# Nanobody design against a Hyphomicrobiales phage integrase

The target was a phage integrase from Hyphomicrobiales, possibly a single domain of it: MENRHPMRSDDFSRYVVKHPASGIYRYYRRVPTVVAHLDKRAHVKKSLKTKDLKTALERAEQVHEAAENFWRALLAGNNNEHAFARY

The starting nanobody, numbered sequentially rather than by an antibody scheme: QVQLQESGGGLVQAGGSLRLSCAASGNISSIAIMGWYRQAPGKERELVASITSGGITNYADSVKGRFTISRDNAKNTVYLQMNSLKPEDTAVYYCAALGYSNLFGDGSPNDFYDYWGQGTQVTVSS

Predicted starting complex, target first:
Amino acid sequence: MENRHPMRSDDFSRYVVKHPASGIYRYYRRVPTVVAHLDKRAHVKKSLKTKDLKTALERAEQVHEAAENFWRALLAGNNNEHAFARY
Amino acid sequence: QVQLQESGGGLVQAGGSLRLSCAASGNISSIAIMGWYRQAPGKERELVASITSGGITNYADSVKGRFTISRDNAKNTVYLQMNSLKPEDTAVYYCAALGYSNLFGDGSPNDFYDYWGQGTQVTVSS
């Protein structure tokens, strides 16, 4: 199925950043160039709400997949105002 | 805007199986990640398993190989198949969900997930 894309489990880890003061991990990433005309944020970030790296990586993998699905929907034309757009 | 309802808990002997269900209602097209947490007496709530709409799963080490999370997107329901149950699995099991609207927002100050169910008791007797 074309809508099933294998995700490499380690690609997301480069986006996991520890806040030096609090020790809380976040998923932090530039909006991909290919979708930047549809998603005007320079970067996206999501607190992973944890100081534990293992937990952070587990949450980040899922955030990463959800982000990729969101941008894929934008590129497929679901930015026709109704798919995920409610910001 | 999203309501989560757990079912399938109960009393089971060690080595047995249970299947938990979590049905989502309300603004369900906005749900990005769903999962199961559990809380045993005197312990903090901990992740058991979670799954994205695209099928990427995550499991706590203590349940790998014994529990399987699955998602029926047509019914907006996630399932937790729990096999080879141990007394240590005794807990209240909660369904949780993260919405797309908070995927890159601040969300709850203390929680990664936006929505929580009421919980279902699982008791594993030795």
């Amino acid at each position: 199925m074309e809508n099933r894309h294998p995700m490499r489990s380690d690609d997301f880890s480069r986006y996991v950043v520890k806040h030096p003061a609090s020790g809380i991990y976040r998923y932090y990433r530039r909006v991909p160039t290919v979708v930047a005309h549809l998603d005007k944020r320079a970067h996206v970030k999501k607190s992973l709400k944890t100081k534990d790296l293992k937990t952070a990586l587990e949450r980040a993998e899922q955030v990463h997949e959800a982000a990729e699905n969101f941008w894929r929907a934008l590129l497929a034309g679901n930015n026709n105002e109704h798919a995920f757009a409610r910001y | 805007q999203v309501q989560l309802q757990e079912s399938g808990g109960g009393l089971v002997q060690a080595g047995g199986s249970l299947r938990l269900s979590c049905a989502a209602s309300g603004n369900i097209s906005s749900i990005a990640i769903m999962g199961w947490y559990r809380q045993a007496p005197g312990k903090e709530r901990e992740l058991v398993a979670s799954i994205t709409s695209g099928g990427i799963t995550n499991y706590a080490d203590s349940v790998k190989g014994r529990f399987t999370i699955s998602r029926d997107n047509a019914k907006n329901t996630v399932y937790l198949q729990m096999n080879s149950l141990k007394p240590e699995d005794t807990a209240v099991y909660y369904c949780a969900a993260l919405g797309y609207s908070n995927l890159f927002g601040d969300g709850s100050p203390n929680d990664f997930y936006d929505y929580w169910g009421q919980g279902t008791q699982v008791t594993v007797s030795s």

All structures and binding effects described here were computed, not measured.

## CDR2 and the neighbouring loops

The first trial was I56L in CDR2, where I56 lay against the target's helical E61 and E65 and formed a backbone hydrogen bond with its Q62. The replacement was flagged as probably tighter than the starting design, and the variant became the parent, the best design so far on which later trials were built. L56 kept the same contacts, so they don't explain the gain, though leucine's different branching may have fitted the helix surface better.

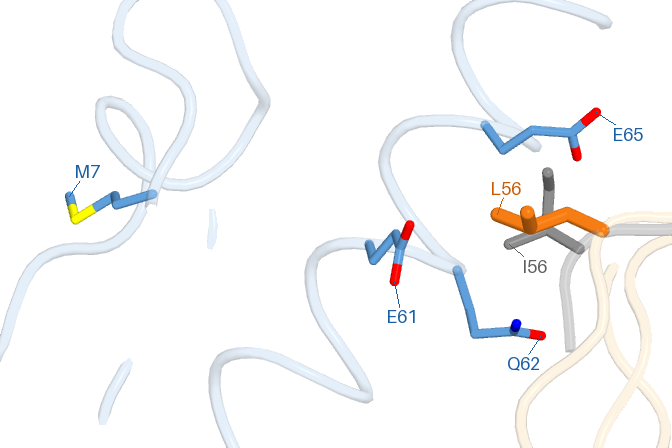
I56L beside target M7, E61, Q62 and E65, with the old side chain gray, the new one orange and target residues blue. Each close-up shows one of several predicted models, with close polar atoms joined by dashes; the text follows the consensus of the predictions, so the two can differ.

The second trial combined I33L, S53F, L56F and L98D. I33 in CDR1 rested on target Q62 and V63, S53 in CDR2 grazed target N69, L56 covered target E61 and E65, and L98 in CDR3 leaned on target K46. For this set, predicted binding was far lower. The variant could not be placed reliably on the target. Crowding in CDR2 or lost nonpolar contact at position 98 was plausible, but no replacement could be singled out.

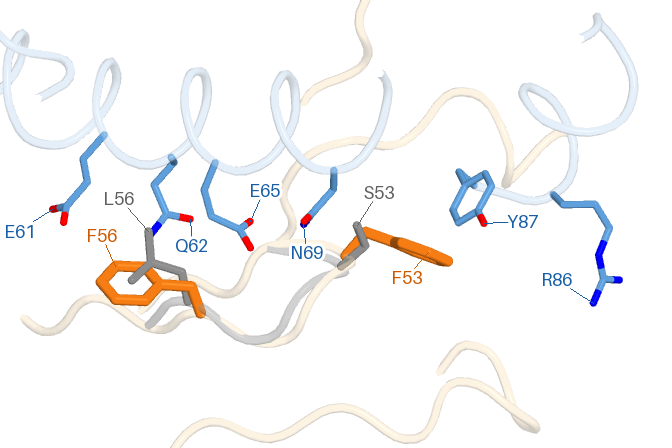
L56F and S53F overlaid on the parent's pose, near target E61, Q62, E65 and N69.

Next came A32V, T57H, Y100Q and F104I. A32 in CDR1 and T57 in CDR2 only brushed target A66 and Q62, respectively. In CDR3, Y100 sat on target A66 and F104 nestled among target R41, V44, A67 and W71. Predicted affinity fell sharply, and no dependable binding arrangement emerged. Removing two aromatic rings from a largely nonpolar surface may have been responsible, although the other replacements could have contributed.

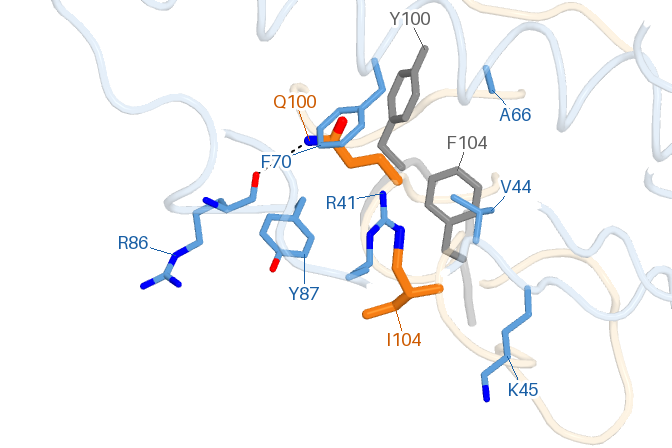
F104I and Y100Q, with target residues including R41, V44, A66 and F70.

## Along CDR3

The fourth trial was G99R, at a CDR3 glycine with no consistent target contact. Swapping in arginine left an about equally good binder in the prediction, and the parent was retained. R99 found no stable partner either, which suggested that its added size and charge had little to act on.

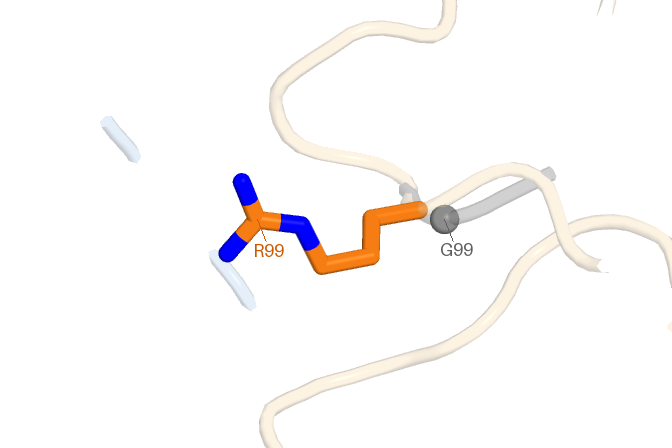
G99R, with no target residue close enough to be drawn.

The fifth trial made four CDR3 replacements: L98F, F104I, D106N and D111Q. L98 touched target K46, and F104 occupied the patch around target V44 and W71. D106 formed a backbone hydrogen bond with target K49, which D111 just reached. The set was flagged as probably much looser than the parent.

F98 still met target K46, but I104 now contacted target R41, F70 and R86. N106 lost the bond to target K49, and Q111 remained marginal. Binder L103 gained contacts with target R41 and A67, while both it and binder I33 left target V63. The loop seemed to have settled less favorably, for reasons not separable among the four replacements.

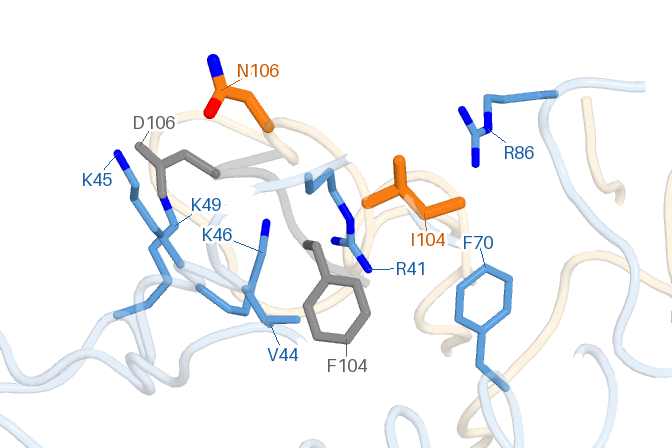
F104I and D106N, with target residues including R41, V44, K46, K49, F70 and R86.

## The target helix from E58 to A66

N58Y changed a CDR2 asparagine that made only glancing contact with target E58 and Q62. For this variant, modelled binding was lower. Y58 both lay against target E58 and hydrogen-bonded to it, so the contacts don't account for the loss. An added hydrogen bond was no guarantee of a better design.

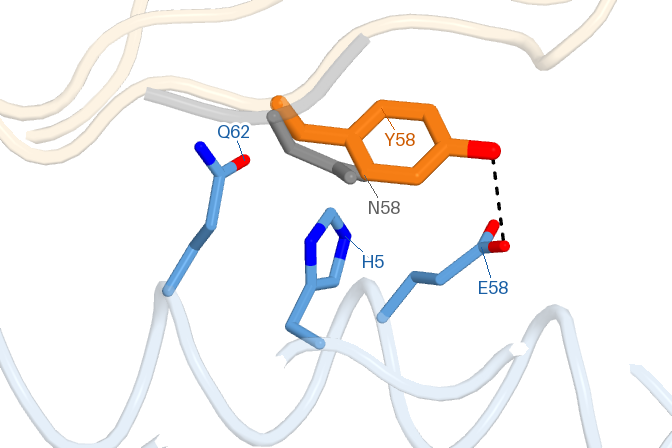
N58Y beside target H5, E58 and Q62.

I33F enlarged the CDR1 residue resting on target Q62 and V63. Predicted affinity went down. F33 touched the same residues, so the ring gained no new partner and may have been too bulky for a space that isoleucine already filled.

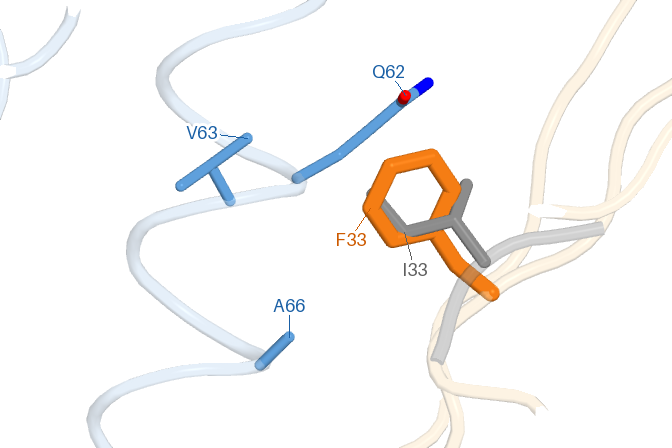
I33F beside target Q62, V63 and A66.

The eighth trial was L103H, at a CDR3 leucine seated on target V63 and A66. Swapping in histidine was predicted to leave a much weaker binder. H103 only skimmed target K45, and the whole nanobody shifted. The salt bridge from framework D61 to target K54 disappeared, as did binder N102's backbone bond to target K46 and binder F104's contact with target A67. Leucine probably acted as a hydrophobic anchor, a role for which a polar ring was poorly suited.

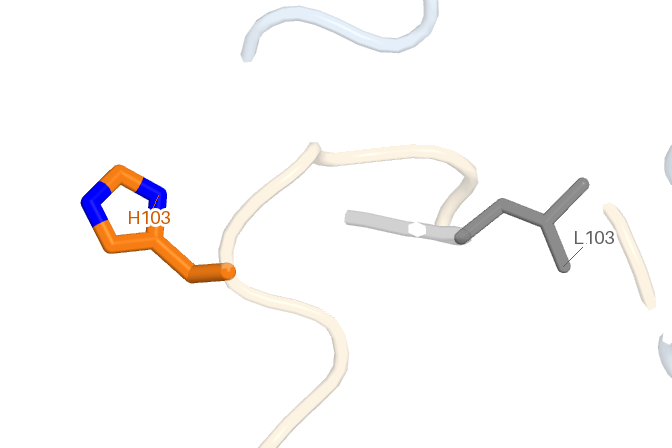
L103H, with the parent overlaid on the variant's pose and no target residue close enough to be drawn.

## Around target K49 and the flanking contacts

The ninth trial combined S30N, L56G, Y100E and F112A. S30 in CDR1 grazed target A85, L56 lay on target E61 and E65, and Y100 on target A66. F112 in CDR3 spanned target K46, L48, K49, R59 and V63. The combination was flagged as probably far looser than the parent, and its position on the target was too uncertain to read contacts from. Stripping the large side chains from positions 56 and 112 was a likely cause, though neither replacement was tested alone.

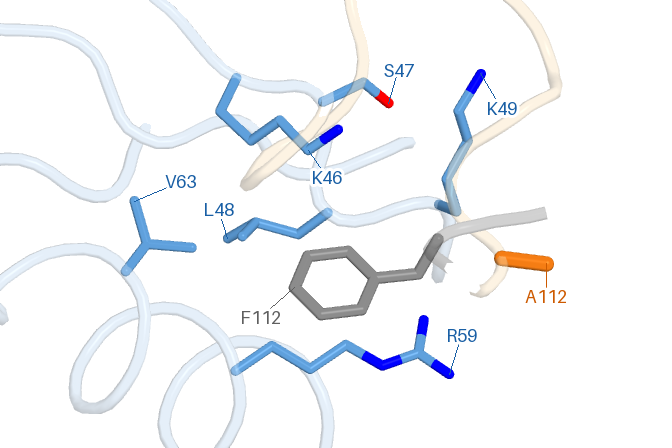
F112A overlaid on the parent's pose, among target K46, S47, L48, K49, R59 and V63.

D111Y replaced a CDR3 aspartate at the fringe of target K49. For D111Y, computed binding was lower. Y111 made similarly faint contact, while binder I33 lost its hold on target V63. The aspartate may have offered longer-range attraction to this lysine-rich stretch, which tyrosine could not supply.

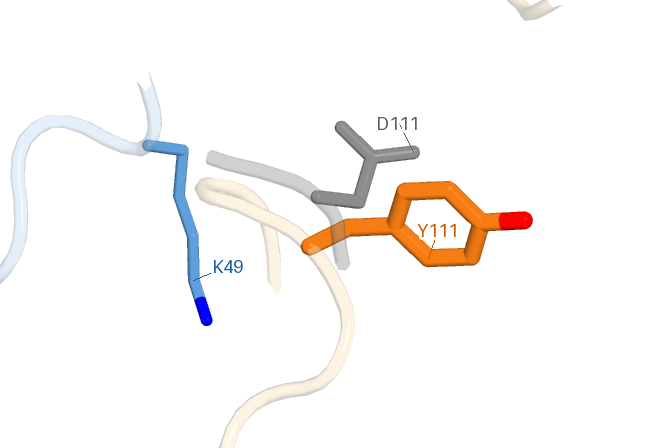
D111Y beside target K49.

The eleventh trial brought together S30R, Y100E, G105S and F112Y. S30 brushed target A85, Y100 rested on target A66, G105 in CDR3 skimmed target K45 and K46, and F112 filled the site between target K46 and V63. Predicted affinity went up, and all four replacements were carried into the new parent.

R30 had no lasting contact, E100 lay against target F70, and S105 made a backbone hydrogen bond with target K46. Y112 kept all of phenylalanine's partners. Elsewhere, binder S50 and L56 gained contacts with target Q62 and binder D106 with target S47, while binder T52 lost its packing against target E65. Keeping a ring at 112 may explain why this set fared better than the earlier one containing Y100E, but the gain could not be assigned to one replacement.

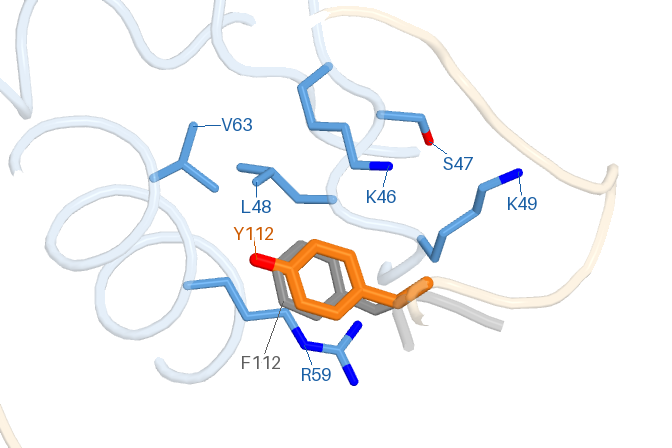
F112Y among target K46, S47, L48, K49, R59 and V63.

## CDR3 against the target strand

F104Y added a hydroxyl to the ring that now sat among target R41, V44, A67, F70 and W71. Swapping in tyrosine gave a weaker predicted binder. Y104 hydrogen-bonded to target D39 and W71 and lay against target D39, R41, H43 and V44. Binder L103 and Y112 gained backbone bonds, but binder N102, S105 and D106 lost theirs to target K46 and K49. Satisfying the hydroxyl apparently drew the ring away from its nonpolar site and rearranged the loop.

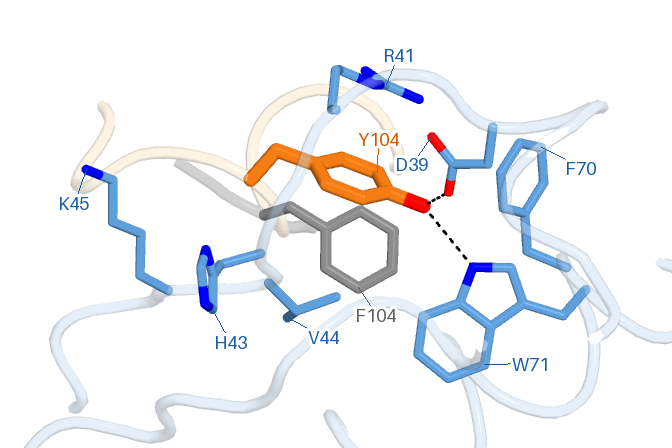
F104Y, with target residues including D39, R41, H43, V44 and W71.

G107K altered a CDR3 glycine that had no regular contact with the target. It was flagged as probably much looser than the parent, and no trustworthy complex was obtained. Glycine may have permitted a turn needed by binder D106 and S108, or the new positive charge may have been repelled by target K46 and K49.

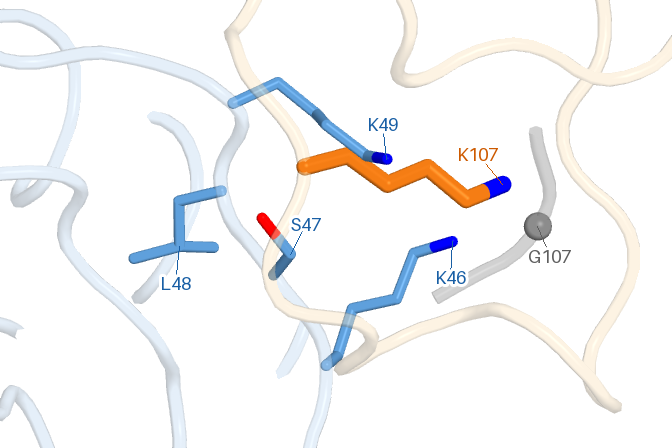
G107K overlaid on the parent's pose, near target K46, S47, L48 and K49.

S105G reverted the serine that formed a backbone hydrogen bond with target K46. For this reversion, predicted binding held about steady, and the parent kept S105. G105 only brushed target K45 and K46, and binder D106 lost its contacts with target S47. Those interactions seemed dispensable, so the eleventh trial's gain more likely came from among its other replacements.

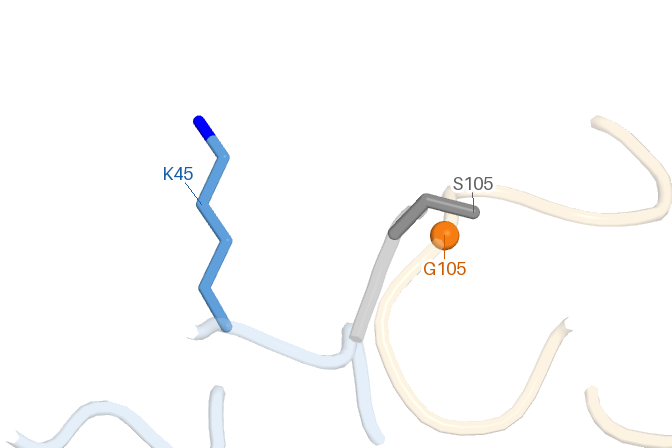
S105G beside target K45.

## The target helix at N69 and F70

S53M lengthened a CDR2 side chain that just reached target N69. Predicted affinity rose, and this variant became the parent. M53 made no persistent target contact, so the contacts leave the improvement unexplained.

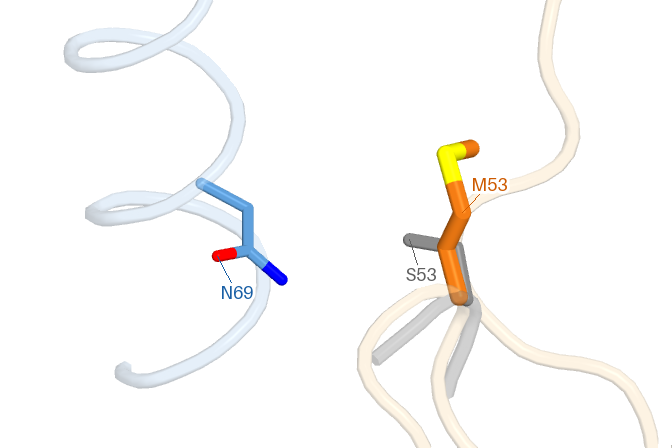
S53M beside target N69.

E100R reversed the charge of the CDR3 residue lying against target F70. Swapping in arginine was predicted to leave a far weaker binder, with no reliable placement on the target. Since both tyrosine and glutamate had been accommodated here, arginine's positive charge or greater reach was the likely problem.

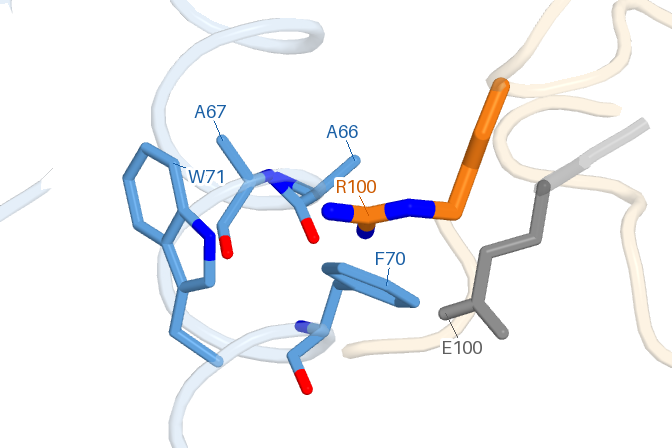
E100R overlaid on the parent's pose, near target A66, A67, F70 and W71.

## The whole interface

The best design carried S30R, S53M, I56L, Y100E, G105S and F112Y. It was predicted to bind far better than the starting nanobody, with a confidently modelled interface.

Its sequence: QVQLQESGGGLVQAGGSLRLSCAASGNISRIAIMGWYRQAPGKERELVASITMGGLTNYADSVKGRFTISRDNAKNTVYLQMNSLKPEDTAVYYCAALGESNLFSDGSPNDYYDYWGQGTQVTVSS

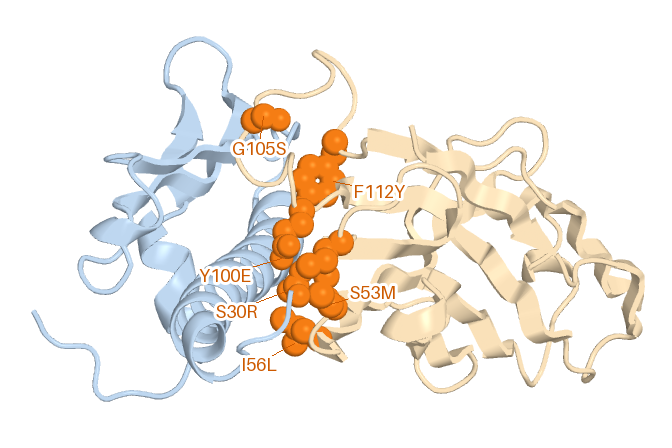
The final complex, with the target pale blue, the binder pale orange and side chains that differ from the start as orange spheres.

The predictions favored an interface carried largely by nonpolar and aromatic CDR3 side chains: leucine at 103 on target V63, A66 and A67, phenylalanine at 104 against target V44, A67 and W71, and tyrosine or phenylalanine at 112. Around these, the loop made backbone hydrogen bonds with target K46 and K49. Along the target helix near Q62, the preference was for medium aliphatic side chains, isoleucine at binder position 33 and leucine at 56. Hydrogen bonds from binder S50 and T52 and the salt bridge from binder D61 accompanied them, though none of these three was varied. Methionine was favored at 53 for unclear reasons, and glutamate or tyrosine was acceptable at 100.

The predictions argued against arginine at 100, lysine at 107, histidine at 103, tyrosine at 104, and the aromatic rings tried at 33, 58 and 111. Overall, they favored preserving the nonpolar anchors and the shape of CDR3 over collecting extra hydrogen bonds.